The target is a MarR family transcriptional regulator from Oceanospirillales, possibly a single domain of it: MDKRLFFLLNMAQKKLFKHIDSMCEQELDASVTQLAALMYIAKVAGCGQKDVAQALELNKSAITGLVTRMEKNGLVQRVSSDDDARAVKLWPTPEGIDKIERLKPLVDELNNEFQREFSAEEIATVLRFFNFILNSF

The starting binder is a 118-residue nanobody: QVQLVESGGGLVQAGGSLRLSCAASGFDDSFPLVAWFRRAPGKEREFVAAISLISDSTFYTDSVKGRFTISRDHAKNTVSLQMNSLRPEDTAVYYCATPHHRPPEVYWGQGTRVTVSA

Backbone model:
Amino acid sequence: MDKRLFFLLNMAQKKLFKHIDSMCEQELDASVTQLAALMYIAKVAGCGQKDVAQALELNKSAITGLVTRMEKNGLVQRVSSDDDARAVKLWPTPEGIDKIERLKPLVDELNNEFQREFSAEEIATVLRFFNFILNSF
Amino acid sequence: QVQLVESGGGLVQAGGSLRLSCAASGFDDSFPLVAWFRRAPGKEREFVAAISLISDSTFYTDSVKGRFTISRDHAKNTVSLQMNSLRPEDTAVYYCATPHHRPPEVYWGQGTRVTVSA
């Protein structure tokens, strides 16, 4: 019966996400969502706010609030586009880049805990399971 | 007073390689990264790659991953873009750019032209 997989997946995601978000707030003074947006903005510097919303699957009001808070906290900056003065582009700040760099070892340690508990073959199976979901639904 | 000067563009056959350089001066602690952008005729500038000035971490758009490598020479204060396995769709003017934090503005180089023939 597959009902345990769906419920366990949901509960595991919630618990892990809450743990990671708390760790990020304590260590980096930023939410997981802010850090995810920041990673995208660093990867695609000079992107529009709409691009970030699409990447994170957020609606217009959610992304507007997120970016405004990130700008207020000094993680990103809005800069007018050379091509269209009404188009505002997003770039990371030095503090924003610093937070992404400090996030990396925190994520690496979490992944190391999984790899210490499970074999490489078991992890490969779990990765295949997640990718099946991402590609099928 | 930040100045960015690109070089290394040219004409190359598909499958070939070019190395672009961005000579940078006037940097201080307020600059987080240097990025390469490209503009094909009739299109907007699009992001290609970036390197953090803080840690030398690198970022790439998906279409160039595995083919392009961005790197930094701290002694010469240059950022380079090694472009391998070039395709005709890589044809563009390539610009380096860097955001300034205070005031918030972006400094652009004048660009270097890359043409990839079939």

The site centers on the target's strand residues Gln77, Val79, Trp91 and Pro92. Helices flank them, presenting Ala42 and Lys43 in one stretch and Pro94, Ile97, Asp98, Glu101 and Arg102 in another. The nanobody meets this mixture of nonpolar and charged groups with all three CDR loops and part of its framework.

Residues are numbered sequentially along each chain, without an antibody numbering scheme. Each mutant is made from the best design so far, called the parent, and compared with it. All structures and binding effects are computed rather than measured, so they may be mistaken.

## Mutant 1: L33N

Leu33 in CDR1, which rests against the target's Trp91 and Pro92, becomes asparagine. Relative to the parent, L33N is predicted to bind worse. No reliable binding pose emerges, but a polar amide plausibly suits these rings less well than leucine does. The starting design remains the parent.

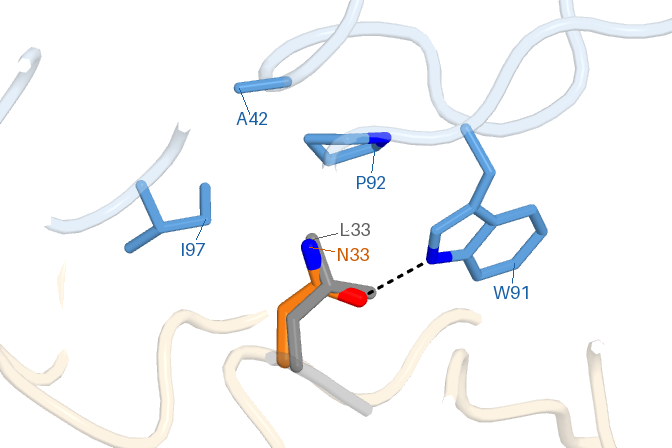
L33N is shown with the old side chain in gray, the new one in orange, and target residues Ala42, Trp91, Pro92 and Ile97 in blue. These views use one predicted model apiece and draw its polar contacts as dashes; the text follows the consensus of the predictions, so the two can differ.

## Mutant 2: S30D

Ser30 in CDR1 only grazes the target's Pro94, and S30D gives this position a negative charge. The substitution is predicted to be strongly affinity-enhancing and is carried forward in the new parent.

Asp30 also just brushes Pro94. Elsewhere, the binder's Trp108 settles against target Trp91 and loses its hydrogen bond to target Asp82, while the binder's Leu33 loses its packing with Trp91. These contacts do not readily explain so large a gain, which may come from a change in the preferred shape of CDR1.

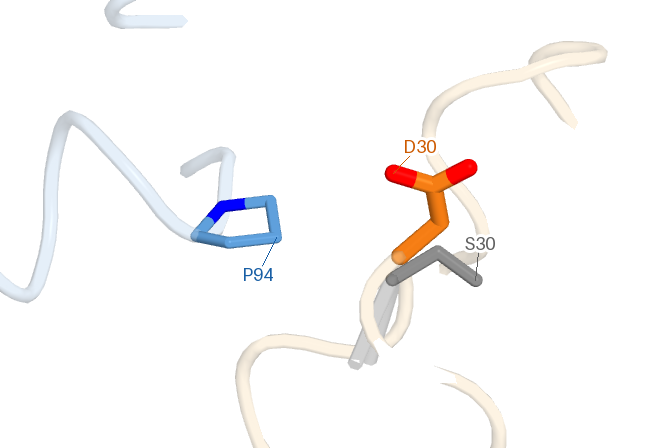
S30D is shown beside target Pro94.

## Mutant 3: P99Q

Glutamine replaces Pro99, a CDR3 residue lying against the target's Trp91. The P99Q variant shows much poorer predicted binding, so proline stays. The mutant cannot be placed with confidence. Proline probably offers both a compact surface for the indole ring and a backbone restraint, and flexible, polar glutamine would reproduce neither.

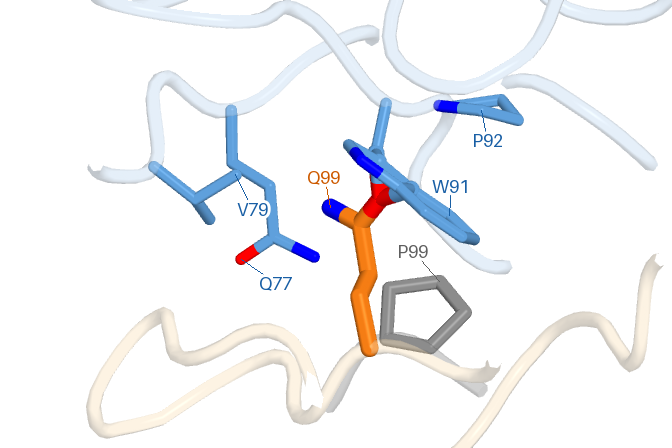
P99Q is shown with target Gln77, Val79, Trp91 and Pro92.

## Mutant 4: H100N

His100 in CDR3, in marginal contact with the target's Gln77, becomes asparagine. Compared with the parent, H100N is expected to bind far worse and is dropped. Its docking is uncertain, and the faint original contact does not explain the loss. The histidine may help to organize the loop.

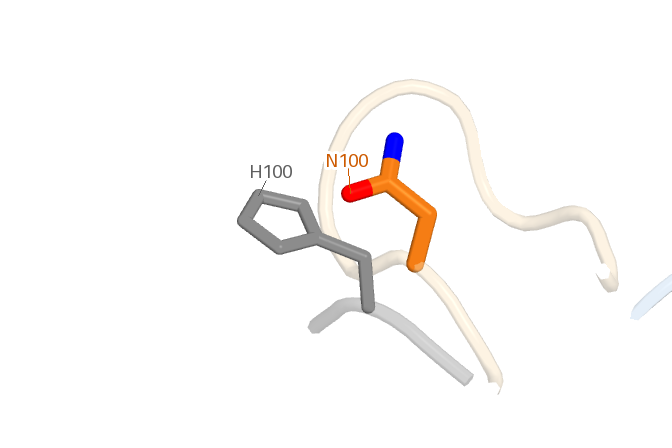
H100N is shown with no target residue near enough to draw.

## Mutant 5: P32G

P32G removes the CDR1 proline ring that sits against the target's Thr93 and Pro94. The prediction marks it as strongly affinity-reducing, and the parent is kept. There is no dependable pose to inspect. Glycine has no side chain and frees the backbone, so it probably costs both packing and loop rigidity.

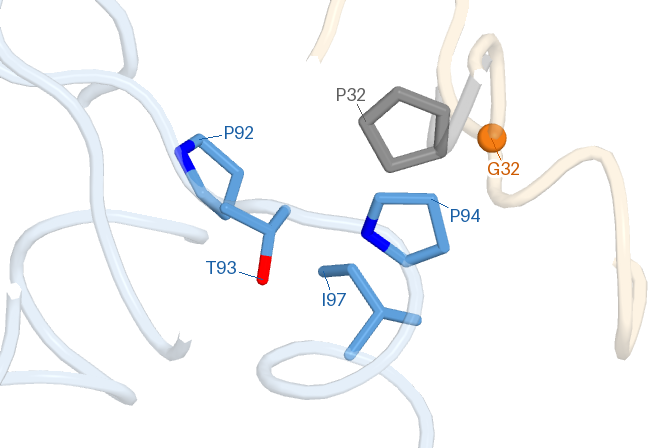
P32G is laid onto the parent's pose, with target Pro92, Thr93, Pro94 and Ile97.

## Mutant 6: P104F

Pro104 in CDR3, which lightly touches the target's Gln77 and Val79, becomes phenylalanine. The P104F variant shows far poorer computed binding and is set aside. Its contacts cannot be assigned reliably. A large aromatic ring can add buried surface, but here it may crowd the interface or disturb a turn that depends on proline.

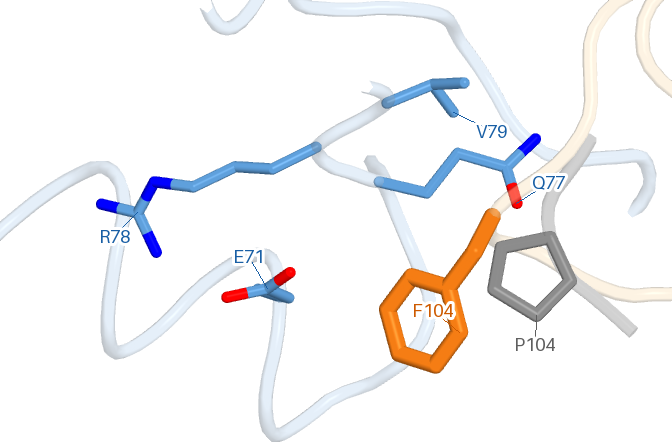
P104F is laid onto the parent's pose, with target Glu71, Gln77, Arg78 and Val79.

## Mutant 7: E105L

Leucine replaces Glu105, a CDR3 residue that skims the target's Val79. Against the parent, E105L is predicted to bind much worse, so glutamate stays. No clear pose results, and the slight contact with Val79 offers little explanation. Glutamate may be better suited to facing solvent or supporting the loop through polar interactions.

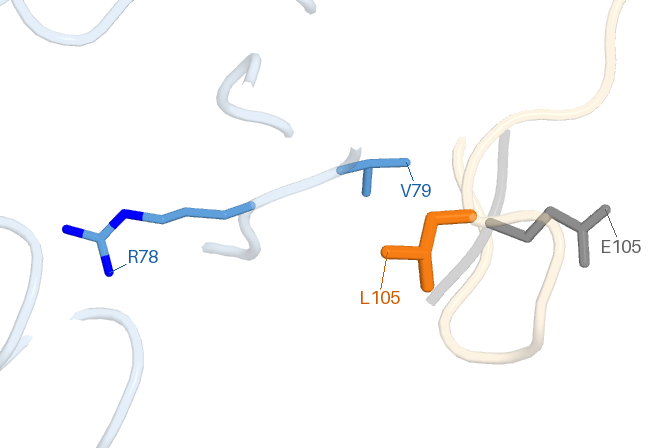
E105L is laid onto the parent's pose, with target Arg78 and Val79.

## Mutant 8: V106M

Val106 in CDR3 nestles against the target's Val79 and Trp91. V106M lengthens the side chain while keeping it nonpolar. It is modelled as sharply affinity-reducing and is not kept. The bound arrangement is unresolved, but long, flexible methionine may fit poorly in a space that suits short, branched valine.

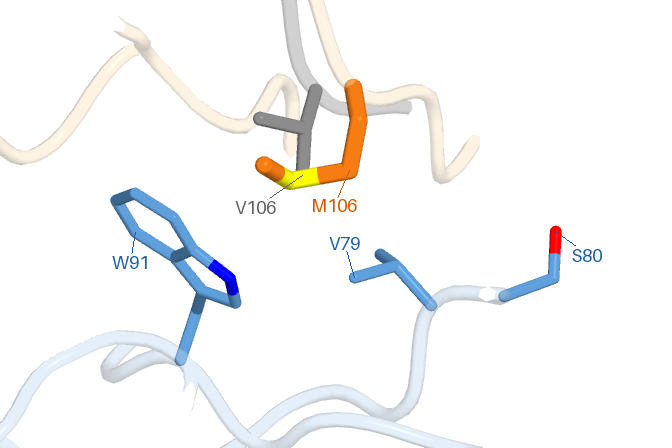
V106M is shown with target Val79, Ser80 and Trp91.

## Mutant 9: P103S

Serine replaces Pro103, a CDR3 residue with no consistent target contact. The P103S variant shows much poorer predicted binding, leaving the parent unchanged. It has no trustworthy pose, and direct contacts cannot account for the result. This proline may hold the loop in a shape that lets its neighbors reach the target.

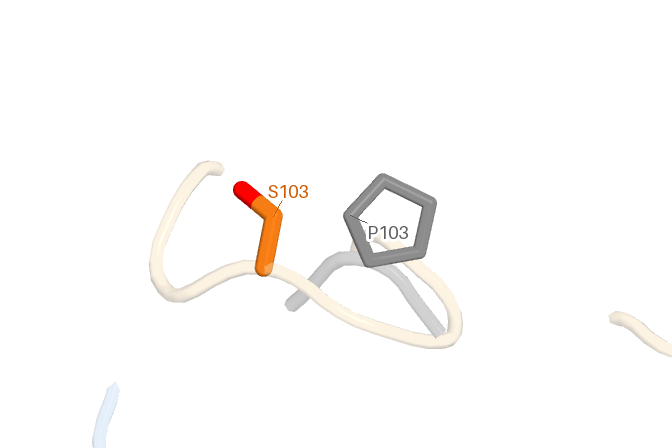
P103S is shown with no target residue close enough to include.

## Mutant 10: P32R

P32R puts a long, positive side chain in place of the CDR1 proline that lies against the target's Thr93 and Pro94. Relative to the parent, it is expected to bind far worse and is discarded.

Arg32 still touches Pro94 and forms a salt bridge with target Glu95, but the pose shifts. The binder's Leu33 and Ala35 now meet target Trp91, and its Ser55 hydrogen-bonds to target Asp98. Meanwhile, framework residues Arg39 and Arg45 lose their salt bridges to target Asp83 and Asp82, and Phe47 leaves target Val44. The new contacts apparently cannot repay these losses and the removal of the proline.

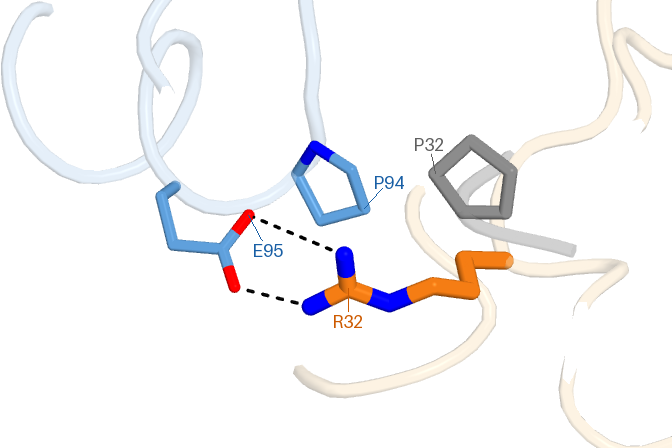
P32R is shown with the parent laid onto the new pose, beside target Pro94 and Glu95.

## Mutant 11: V106A

V106A shortens the CDR3 valine that contacts the target's Val79 and Trp91. It is predicted to reduce affinity greatly, so Val106 stays. The mutant finds no convincing pose. Since both alanine and methionine fare badly, the position probably needs valine's size and shape as well as its nonpolar character.

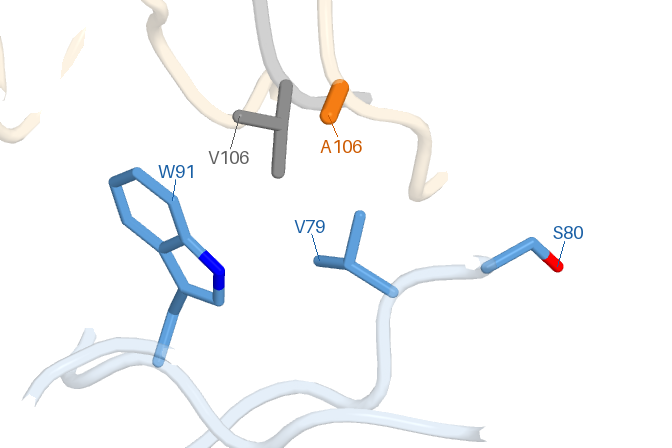
V106A is shown with target Val79, Ser80 and Trp91.

## Mutant 12: H100V

Branched, nonpolar valine replaces His100, the CDR3 residue that grazes the target's Gln77. The H100V variant shows far poorer modelled binding and is dropped. Its placement is uncertain. Neither an amide nor a small hydrophobic group stands in for histidine, which suggests a role for the ring.

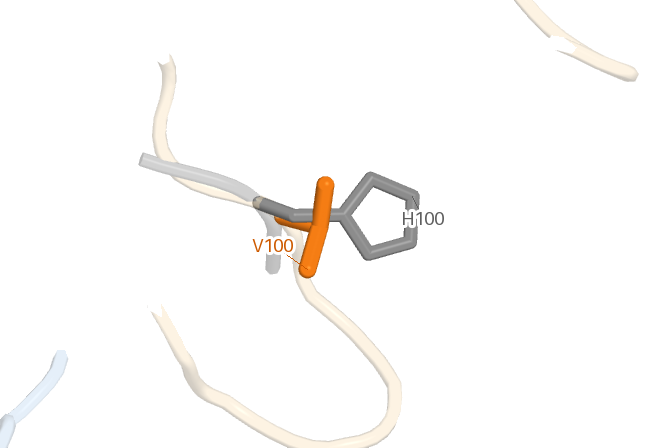
H100V is shown with no target residue within drawing range.

## Mutant 13: H100Y

H100Y puts a larger aromatic ring at the same CDR3 position, where histidine just reaches target Gln77. Compared with the parent, it is predicted to bind much worse, and histidine is retained. Again no reliable complex emerges. Aromatic character alone seems insufficient, so the loop may depend on histidine's particular size and hydrogen-bonding pattern.

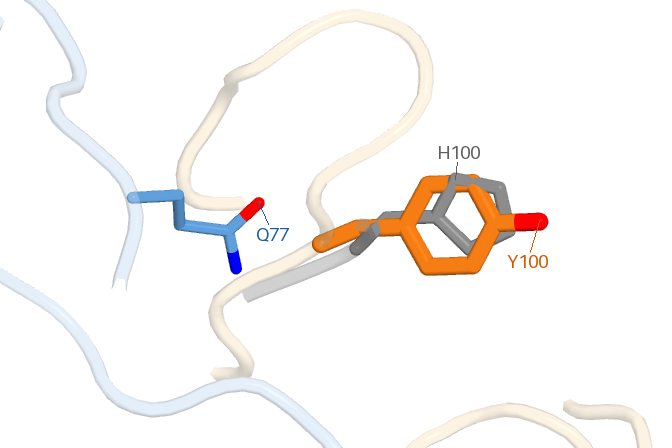
H100Y is laid onto the parent's pose, with target Gln77.

## Mutant 14: P32V

Valine, similar in size and also nonpolar, replaces the CDR1 proline resting on the target's Thr93 and Pro94. P32V is computed to be strongly affinity-reducing and is not kept. Its contacts remain undetermined. With glycine, arginine and valine all disfavored, proline's ring and backbone restraint are the likeliest missing features.

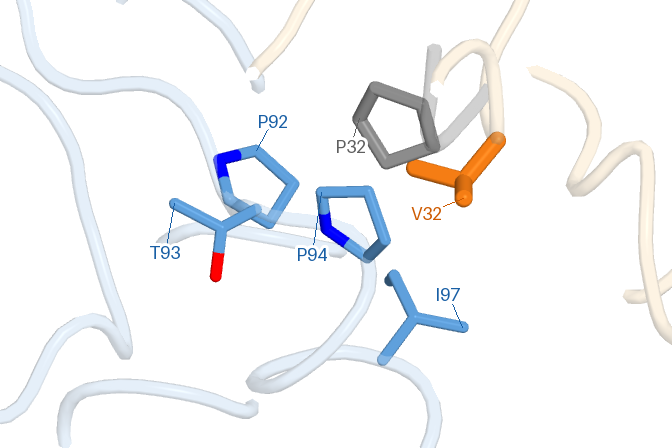
P32V is shown with target Pro92, Thr93, Pro94 and Ile97.

## Mutant 15: S55R

Ser55 in CDR2, which touches and hydrogen-bonds to the target's Glu101, becomes arginine. The S55R variant shows better predicted binding and becomes the parent.

Arg55 forms a salt bridge with target Asp98, makes a backbone hydrogen bond to Glu101, and lies along Glu101 and Arg102. The binder also gains packing from Pro32 to target Ile97 and from Ile54 to target Asp98, plus a backbone hydrogen bond between its Ser57 and Glu101. Arginine's reach and positive charge probably suit this acidic helix face and help to seat the neighboring residues.

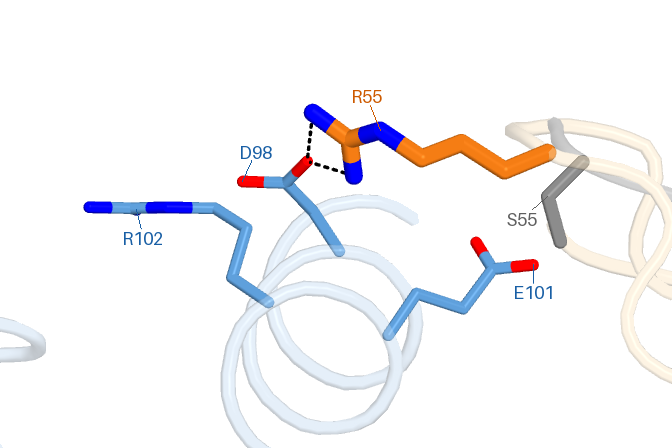
S55R is shown with target Asp98, Glu101 and Arg102.

## What the target wants

The best design overall is S30D+S55R, which has a confidently modelled interface and is predicted to bind far better than the start: QVQLVESGGGLVQAGGSLRLSCAASGFDDDFPLVAWFRRAPGKEREFVAAISLIRDSTFYTDSVKGRFTISRDHAKNTVSLQMNSLRPEDTAVYYCATPHHRPPEVYWGQGTRVTVSA

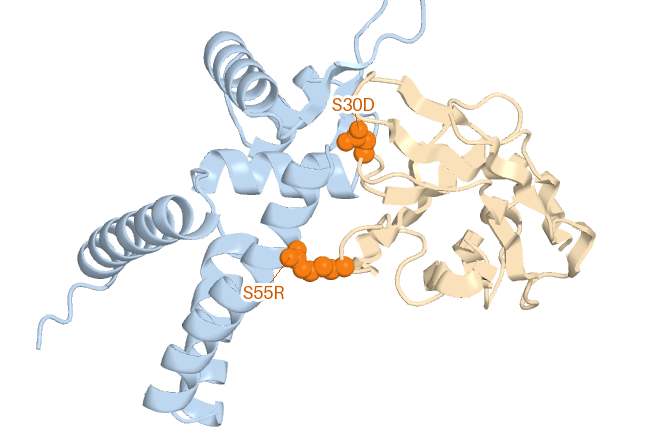
The whole final complex is shown with the target in pale blue, the binder in pale orange, and the Asp30 and Arg55 side chains as orange spheres.

The predictions favor a close nonpolar fit around the target's Trp91, supplied by the binder's Phe37, Pro99, Val106 and Trp108. They also favor proline at binder position 32 and leucine at 33, which join Ile54 in covering the target's surface from Pro92 to Ile97. At position 55, a long, positive side chain complements the target's Asp98 and Glu101, supported by hydrogen bonds from the binder's Ser52, Asp56 and Ser57. Aspartate is preferred to serine at position 30, although its contacts do not reveal why.

Other modelled contacts were not tested by substitution. The binder's Phe47 and Phe59 cover target residues Ala42 to Val44, its Asp62 pairs with target Lys43, and its His101 hydrogen-bonds to target Gln77.

The predictions argue against replacing the binder's prolines at 32, 99, 103 or 104, putting a polar amide at 33, or making Val106 larger or smaller. They also favor keeping His100 and Glu105, because in this CDR3 even residues that scarcely reach the target tolerate none of the substitutions tried.